Researcher: The target is a NUDIX domain-containing protein from Bacillota, and the binder is an antibody Fv.

Target sequence: MIKAIIIRNEKILLGKRNGTYQGKWCIPCGYVEWGEDVYDAVKRELLEETGLIIEPLDVYTVLSNFHNEEQHTVGIWFMAKEGGGELLVGDDLKEVRFFSFDDLPELAFPTDRVVLKRLKEDKLIC

Starting design: VH: QVQLVQSGAEVKKPGSSVKVSCKASGYPSPDLRISWVRQAPGQGLEYLGYIRTGMGTINYNDKFKGRVTITADKSTSTAYMELSSLRSEDTAVYYCARVLYRPGRGPNVVWGQGTMVTVSS VL: DVVMTQSPLSLPVTLGQPASISCRSSQSFLSSDILNYFYWFQQRPGQSPRRLIYKVSIRSSGVPDRFSGSGSGTDFTLKISRVEAEDVGVYYCMQSLRRRYTFGQGTKLEIK

How does the antibody sit?

Modeller: It covers a largely acidic surface. In CDR-H2, heavy R52 forms salt bridges with target E45, E49 and D92. In CDR-L3, light R98, R99 and R100 reach the target helix around E48 and the loop from L88 to D92. CDR-H1 and CDR-H3 lie along target Y31 to E36. Numbering is sequential along each chain. All structures and binding effects here are predicted, not measured.

Researcher: What does light Y37Q do in CDR-L1?

Modeller: Predicted binding stays about the same, so the mutation is not kept. The tyrosine only grazes target R44, L47 and E48, and glutamine makes no lasting contact, so there is probably little to lose.

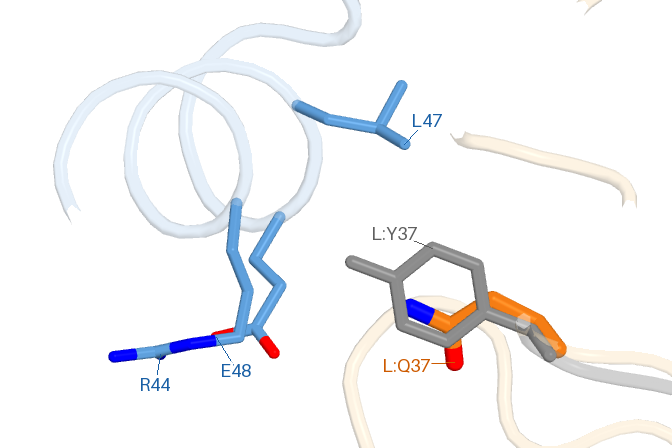
Light Y37Q near target R44, L47 and E48, with the old side chain gray, the new one orange and target residues blue. The close-ups each come from a single predicted structure, whose polar contacts are dashed; some don't hold up in repeat predictions, and the text doesn't count them.

Researcher: And heavy Y50H, in CDR-H2?

Modeller: It comes out level with the start in the prediction, and tyrosine stays. Tyrosine rests against target D91 and hydrogen-bonds to it, while histidine hardly reaches it, suggesting that this bond is dispensable.

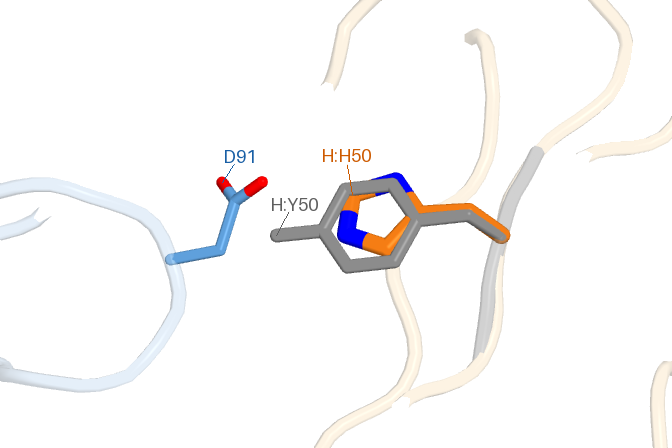
Heavy Y50H beside target D91.

Researcher: What about heavy R52Q, in the same loop?

Modeller: This design is expected to be a far weaker binder than the start. It cannot be placed reliably on the target, so its contacts are unknown. The likely cause is that neutral glutamine cannot replace arginine's salt bridges to target E45, E49 and D92.

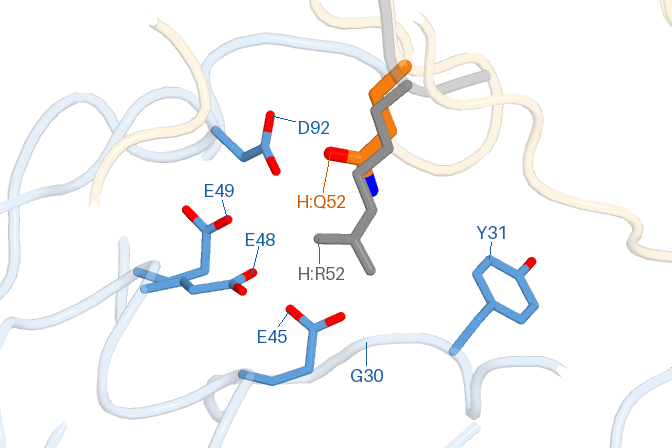
Heavy R52Q with target E45, E48, E49 and D92.

Researcher: How does light Y37D fare?

Modeller: It falls far behind the start in the prediction, with no dependable binding position. Since glutamine is tolerated here, losing the ring is an unlikely explanation. More plausibly, target E48 repels the new negative charge.

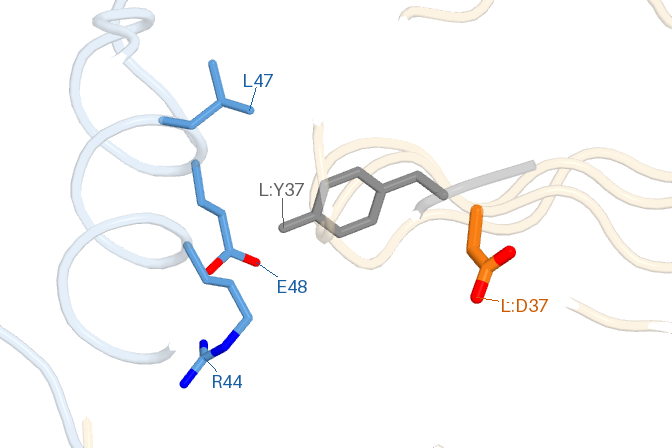
Light Y37D near target R44, L47 and E48.

Researcher: What if heavy R52M, light D33E and light R98L come together?

Modeller: Binding is expected to be far weaker than for the start, and the placement is uncertain. Methionine removes heavy R52's charge, while leucine cannot reproduce light R98's hydrogen bonds to the target backbone at E48, L88 and V89. Light D33E lengthens the CDR-L1 acid that pairs with target K43. Losing heavy R52 might suffice, but the effects are not separated.

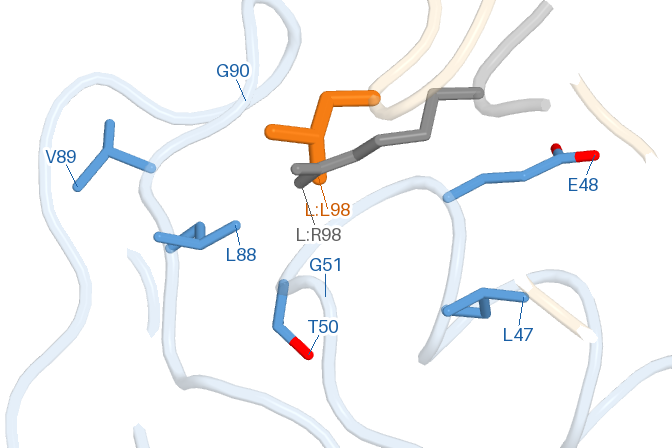
Light R98L with target E48, L88, V89 and G90.

Researcher: What does heavy M55F do in CDR-H2?

Modeller: It comes out ahead in the prediction and becomes the best design so far. Methionine lies against target Y31 and D92. Phenylalanine keeps those contacts and a backbone hydrogen bond with target T20, and also reaches target R17, C29 and G30. Its broad, rigid ring probably fills this site more fully, outweighing light R99's lost salt bridge to target E49.

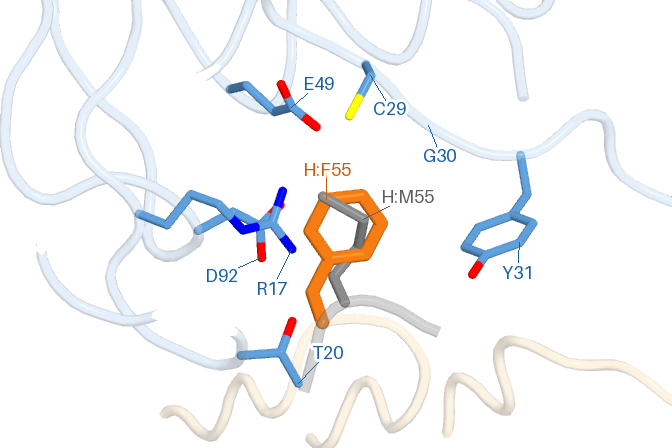
Heavy M55F among target R17, T20, C29, G30, Y31 and D92.

Researcher: On that background, what about heavy R33E, heavy R102G and light R98N?

Modeller: The prediction puts this far behind the best design so far, without a trustworthy arrangement of the complex. Heavy R33, in CDR-H1, pairs with target E33, E45 and E48, so reversing its charge probably causes repulsion. Asparagine may be too short for light R98's hydrogen bonds. Heavy R102 only brushes target G35, though glycine could loosen CDR-H3. No single mutation can be blamed.

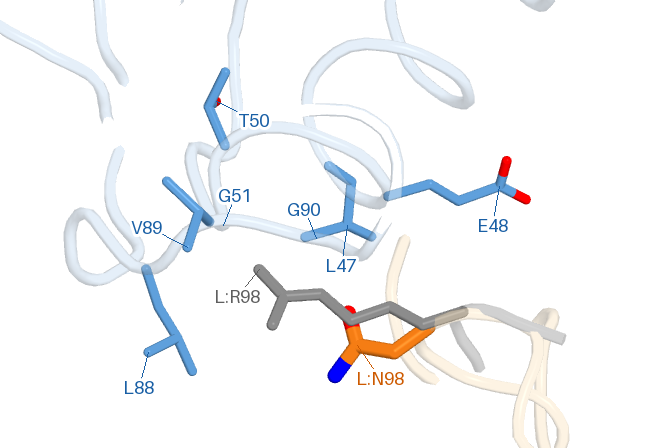
Light R98N with target E48, L88, V89 and G90.

Researcher: And heavy R33K with heavy L100V and light S60A?

Modeller: This is expected to be a stronger binder, and all three mutations are carried forward. Lysine keeps the salt bridge to target E33 but gives up those to E45 and E48. Heavy position 100 in CDR-H3 and light position 60 in CDR-L2 make no stable target contact before or after. The contacts do not explain the gain, which belongs to the combination.

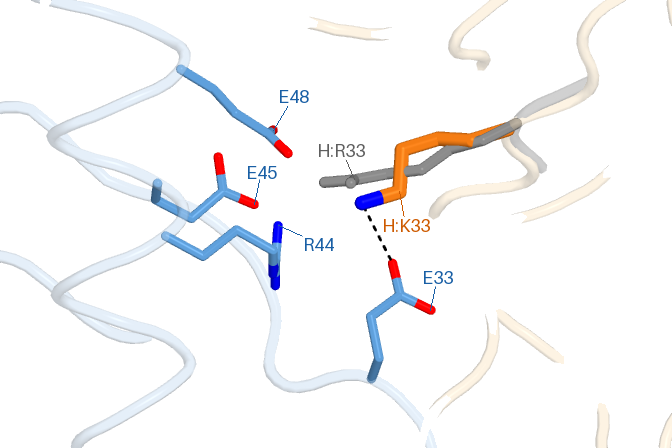
Heavy R33K near target E33, R44, E45 and E48.

Researcher: What does light R98Q do as a single mutation?

Modeller: It comes out behind the best design so far in the prediction. Glutamine still touches target E48 and bonds to its backbone, but loses the bonds to target L88 and V89. Light I34 also loses contact with target I53. Arginine's length and multiple hydrogen-bond donors probably let it span helix and loop.

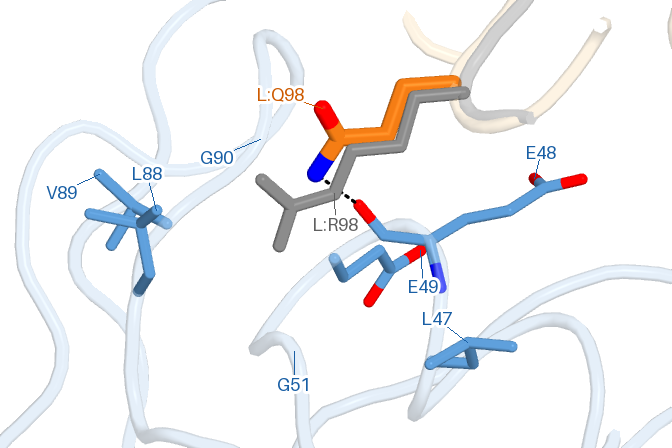
Light R98Q with target E48, L88 and V89.

Researcher: How about light S96N, also in CDR-L3?

Modeller: The prediction places it ahead, making it the best design so far. Neither serine nor asparagine holds a target contact. However, light Y37 now leans on target E48 and hydrogen-bonds to it, and light R98 meets target G90. Meanwhile, heavy R98 loses a salt bridge to target E33, and heavy Y101 sits less closely against target R44. The benefit may be indirect, through a shift in the light-chain loops.

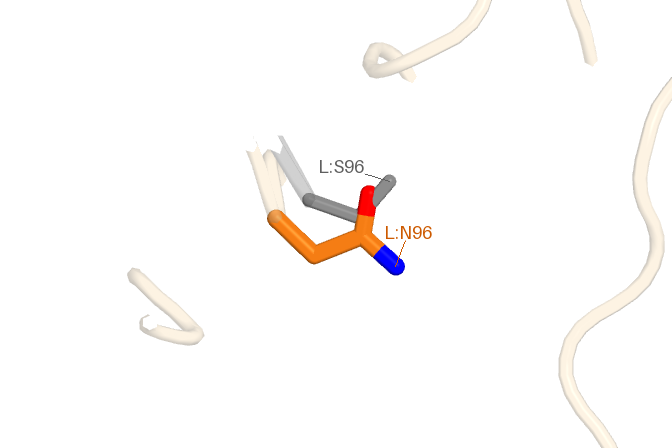
Light S96N, with no target residue close enough to be drawn.

Researcher: What happens with heavy Y27V, in CDR-H1?

Modeller: Expected binding is essentially unchanged, so tyrosine stays. The smaller valine still touches target W34, suggesting that this contact needs no aromatic partner.

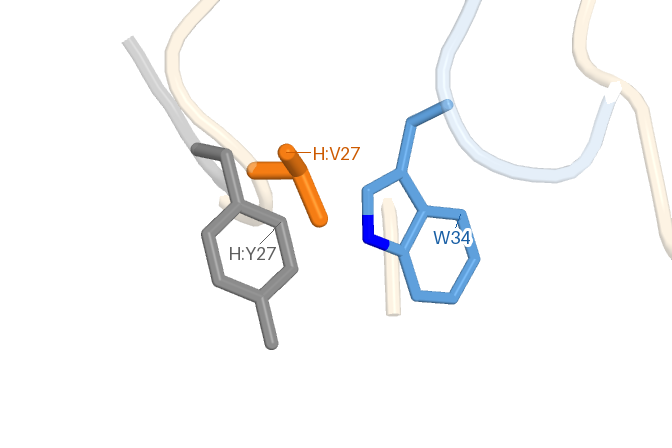
Heavy Y27V beside target W34.

Researcher: And heavy Y27M?

Modeller: It roughly ties with the best design so far in the prediction and is not kept. Methionine also lies against target W34, which seems to accept hydrophobic side chains of various shapes.

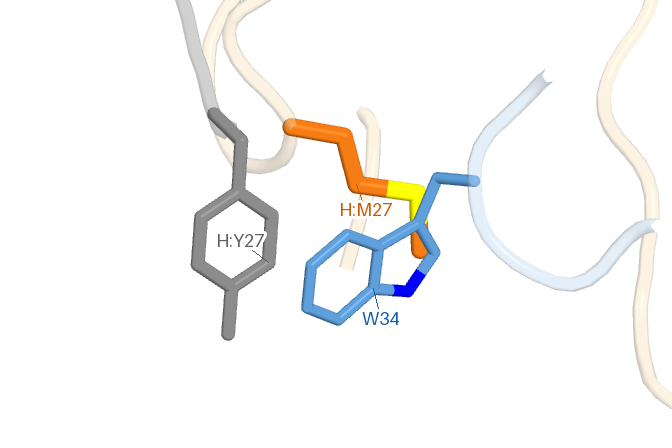
Heavy Y27M beside target W34.

Researcher: What does heavy Y101F do in CDR-H3?

Modeller: The prediction is about even, and tyrosine remains. Both rings rest on target E33 and E36. Without the hydroxyl, phenylalanine loses the hydrogen bond to target R44 but settles against that residue, which may compensate.

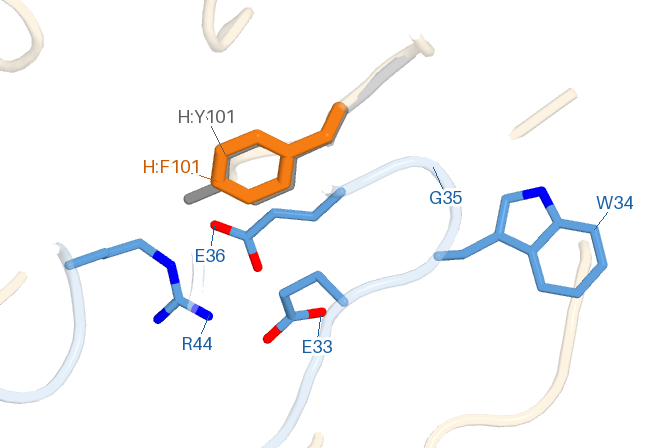
Heavy Y101F with target E33, E36 and R44.

Researcher: What about heavy Y50N, heavy Y101K and light R100K together?

Modeller: That is expected to be a much weaker binder than the best design so far. Heavy N50 keeps a hydrogen bond to target D91 but lacks the ring's surface contact. Heavy K101 trades ring contacts for a salt bridge to target E36, bringing positive charge near target R44. Light K100 loses arginine's salt bridge to target D91, perhaps through shorter reach. Any of these could contribute.

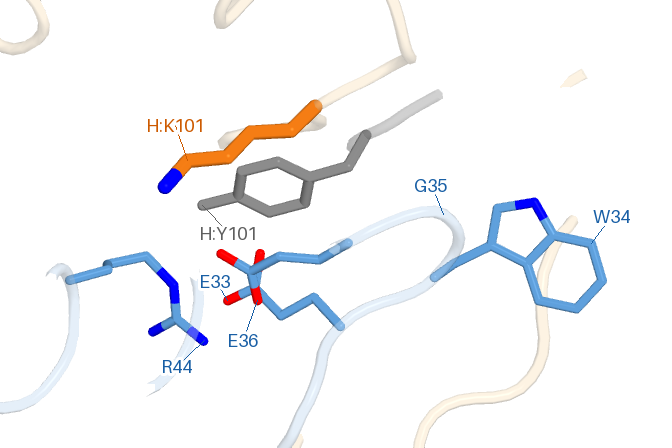
Heavy Y101K with target E33, E36 and R44.

Researcher: How does heavy F55E fare?

Modeller: It comes out far behind in the prediction. Glutamate gains a salt bridge to target R17, but loses the ring's contacts with target C29, G30 and Y31 and puts negative charge beside target D92. The new pairing apparently cannot offset the poorer fit and repulsion.

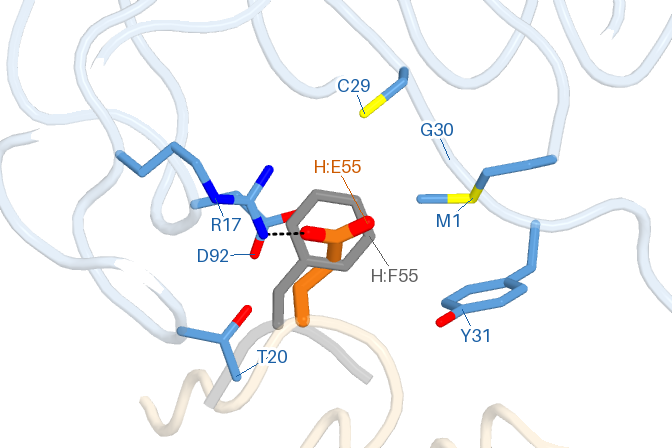
Heavy F55E among target R17, C29, G30, Y31 and D92.

Researcher: And heavy T57Q, in CDR-H2?

Modeller: A far weaker binder is expected, so threonine stays. Both residues touch target D91 and D92, but only threonine hydrogen-bonds to D92. Its short side chain probably holds the hydroxyl where glutamine cannot place its amide. New light-chain contacts, including a salt bridge from light R99 to target E45, do not appear to compensate.

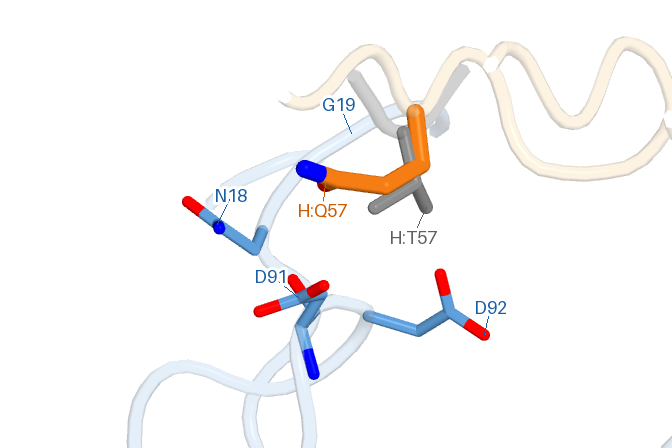
Heavy T57Q near target N18, G19, D91 and D92.

Researcher: Which design is best overall?

Modeller: The one carrying heavy R33K, M55F and L100V with light S60A and S96N. It is expected to be a far stronger binder than the start, and its interface is predicted with confidence.

Final design: VH: QVQLVQSGAEVKKPGSSVKVSCKASGYPSPDLKISWVRQAPGQGLEYLGYIRTGFGTINYNDKFKGRVTITADKSTSTAYMELSSLRSEDTAVYYCARVVYRPGRGPNVVWGQGTMVTVSS VL: DVVMTQSPLSLPVTLGQPASISCRSSQSFLSSDILNYFYWFQQRPGQSPRRLIYKVSIRASGVPDRFSGSGSGTDFTLKISRVEAEDVGVYYCMQNLRRRYTFGQGTKLEIK

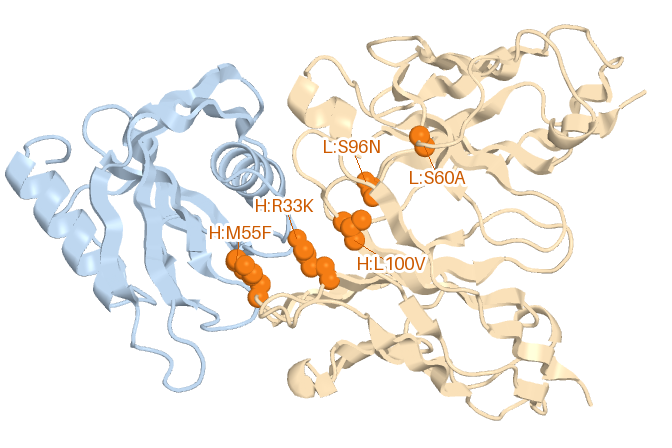
The whole final complex, with the target pale blue, the binder pale orange and side chains that differ from the start as orange spheres.

Researcher: What does this target want from a binder?

Modeller: The predictions favor positive charge facing its acids, most clearly arginine at heavy 52. They also favor phenylalanine at heavy 55 against target C29 to Y31, threonine at heavy 57 bonding to target D92, and arginine at light 98 reaching the target backbone. Asparagine at light 96 seems to help indirectly. Lysine at heavy 33 and arginine at light 100 have support only from combined mutations.

There is more freedom at heavy 27, which accepts other hydrophobic residues, and at heavy 50 and 101, which each accept another ring. The predictions argue against acids at light 37 or heavy 55, neutral replacements for heavy R52 or light R98, and giving up heavy T57's hydrogen bond for a longer side chain.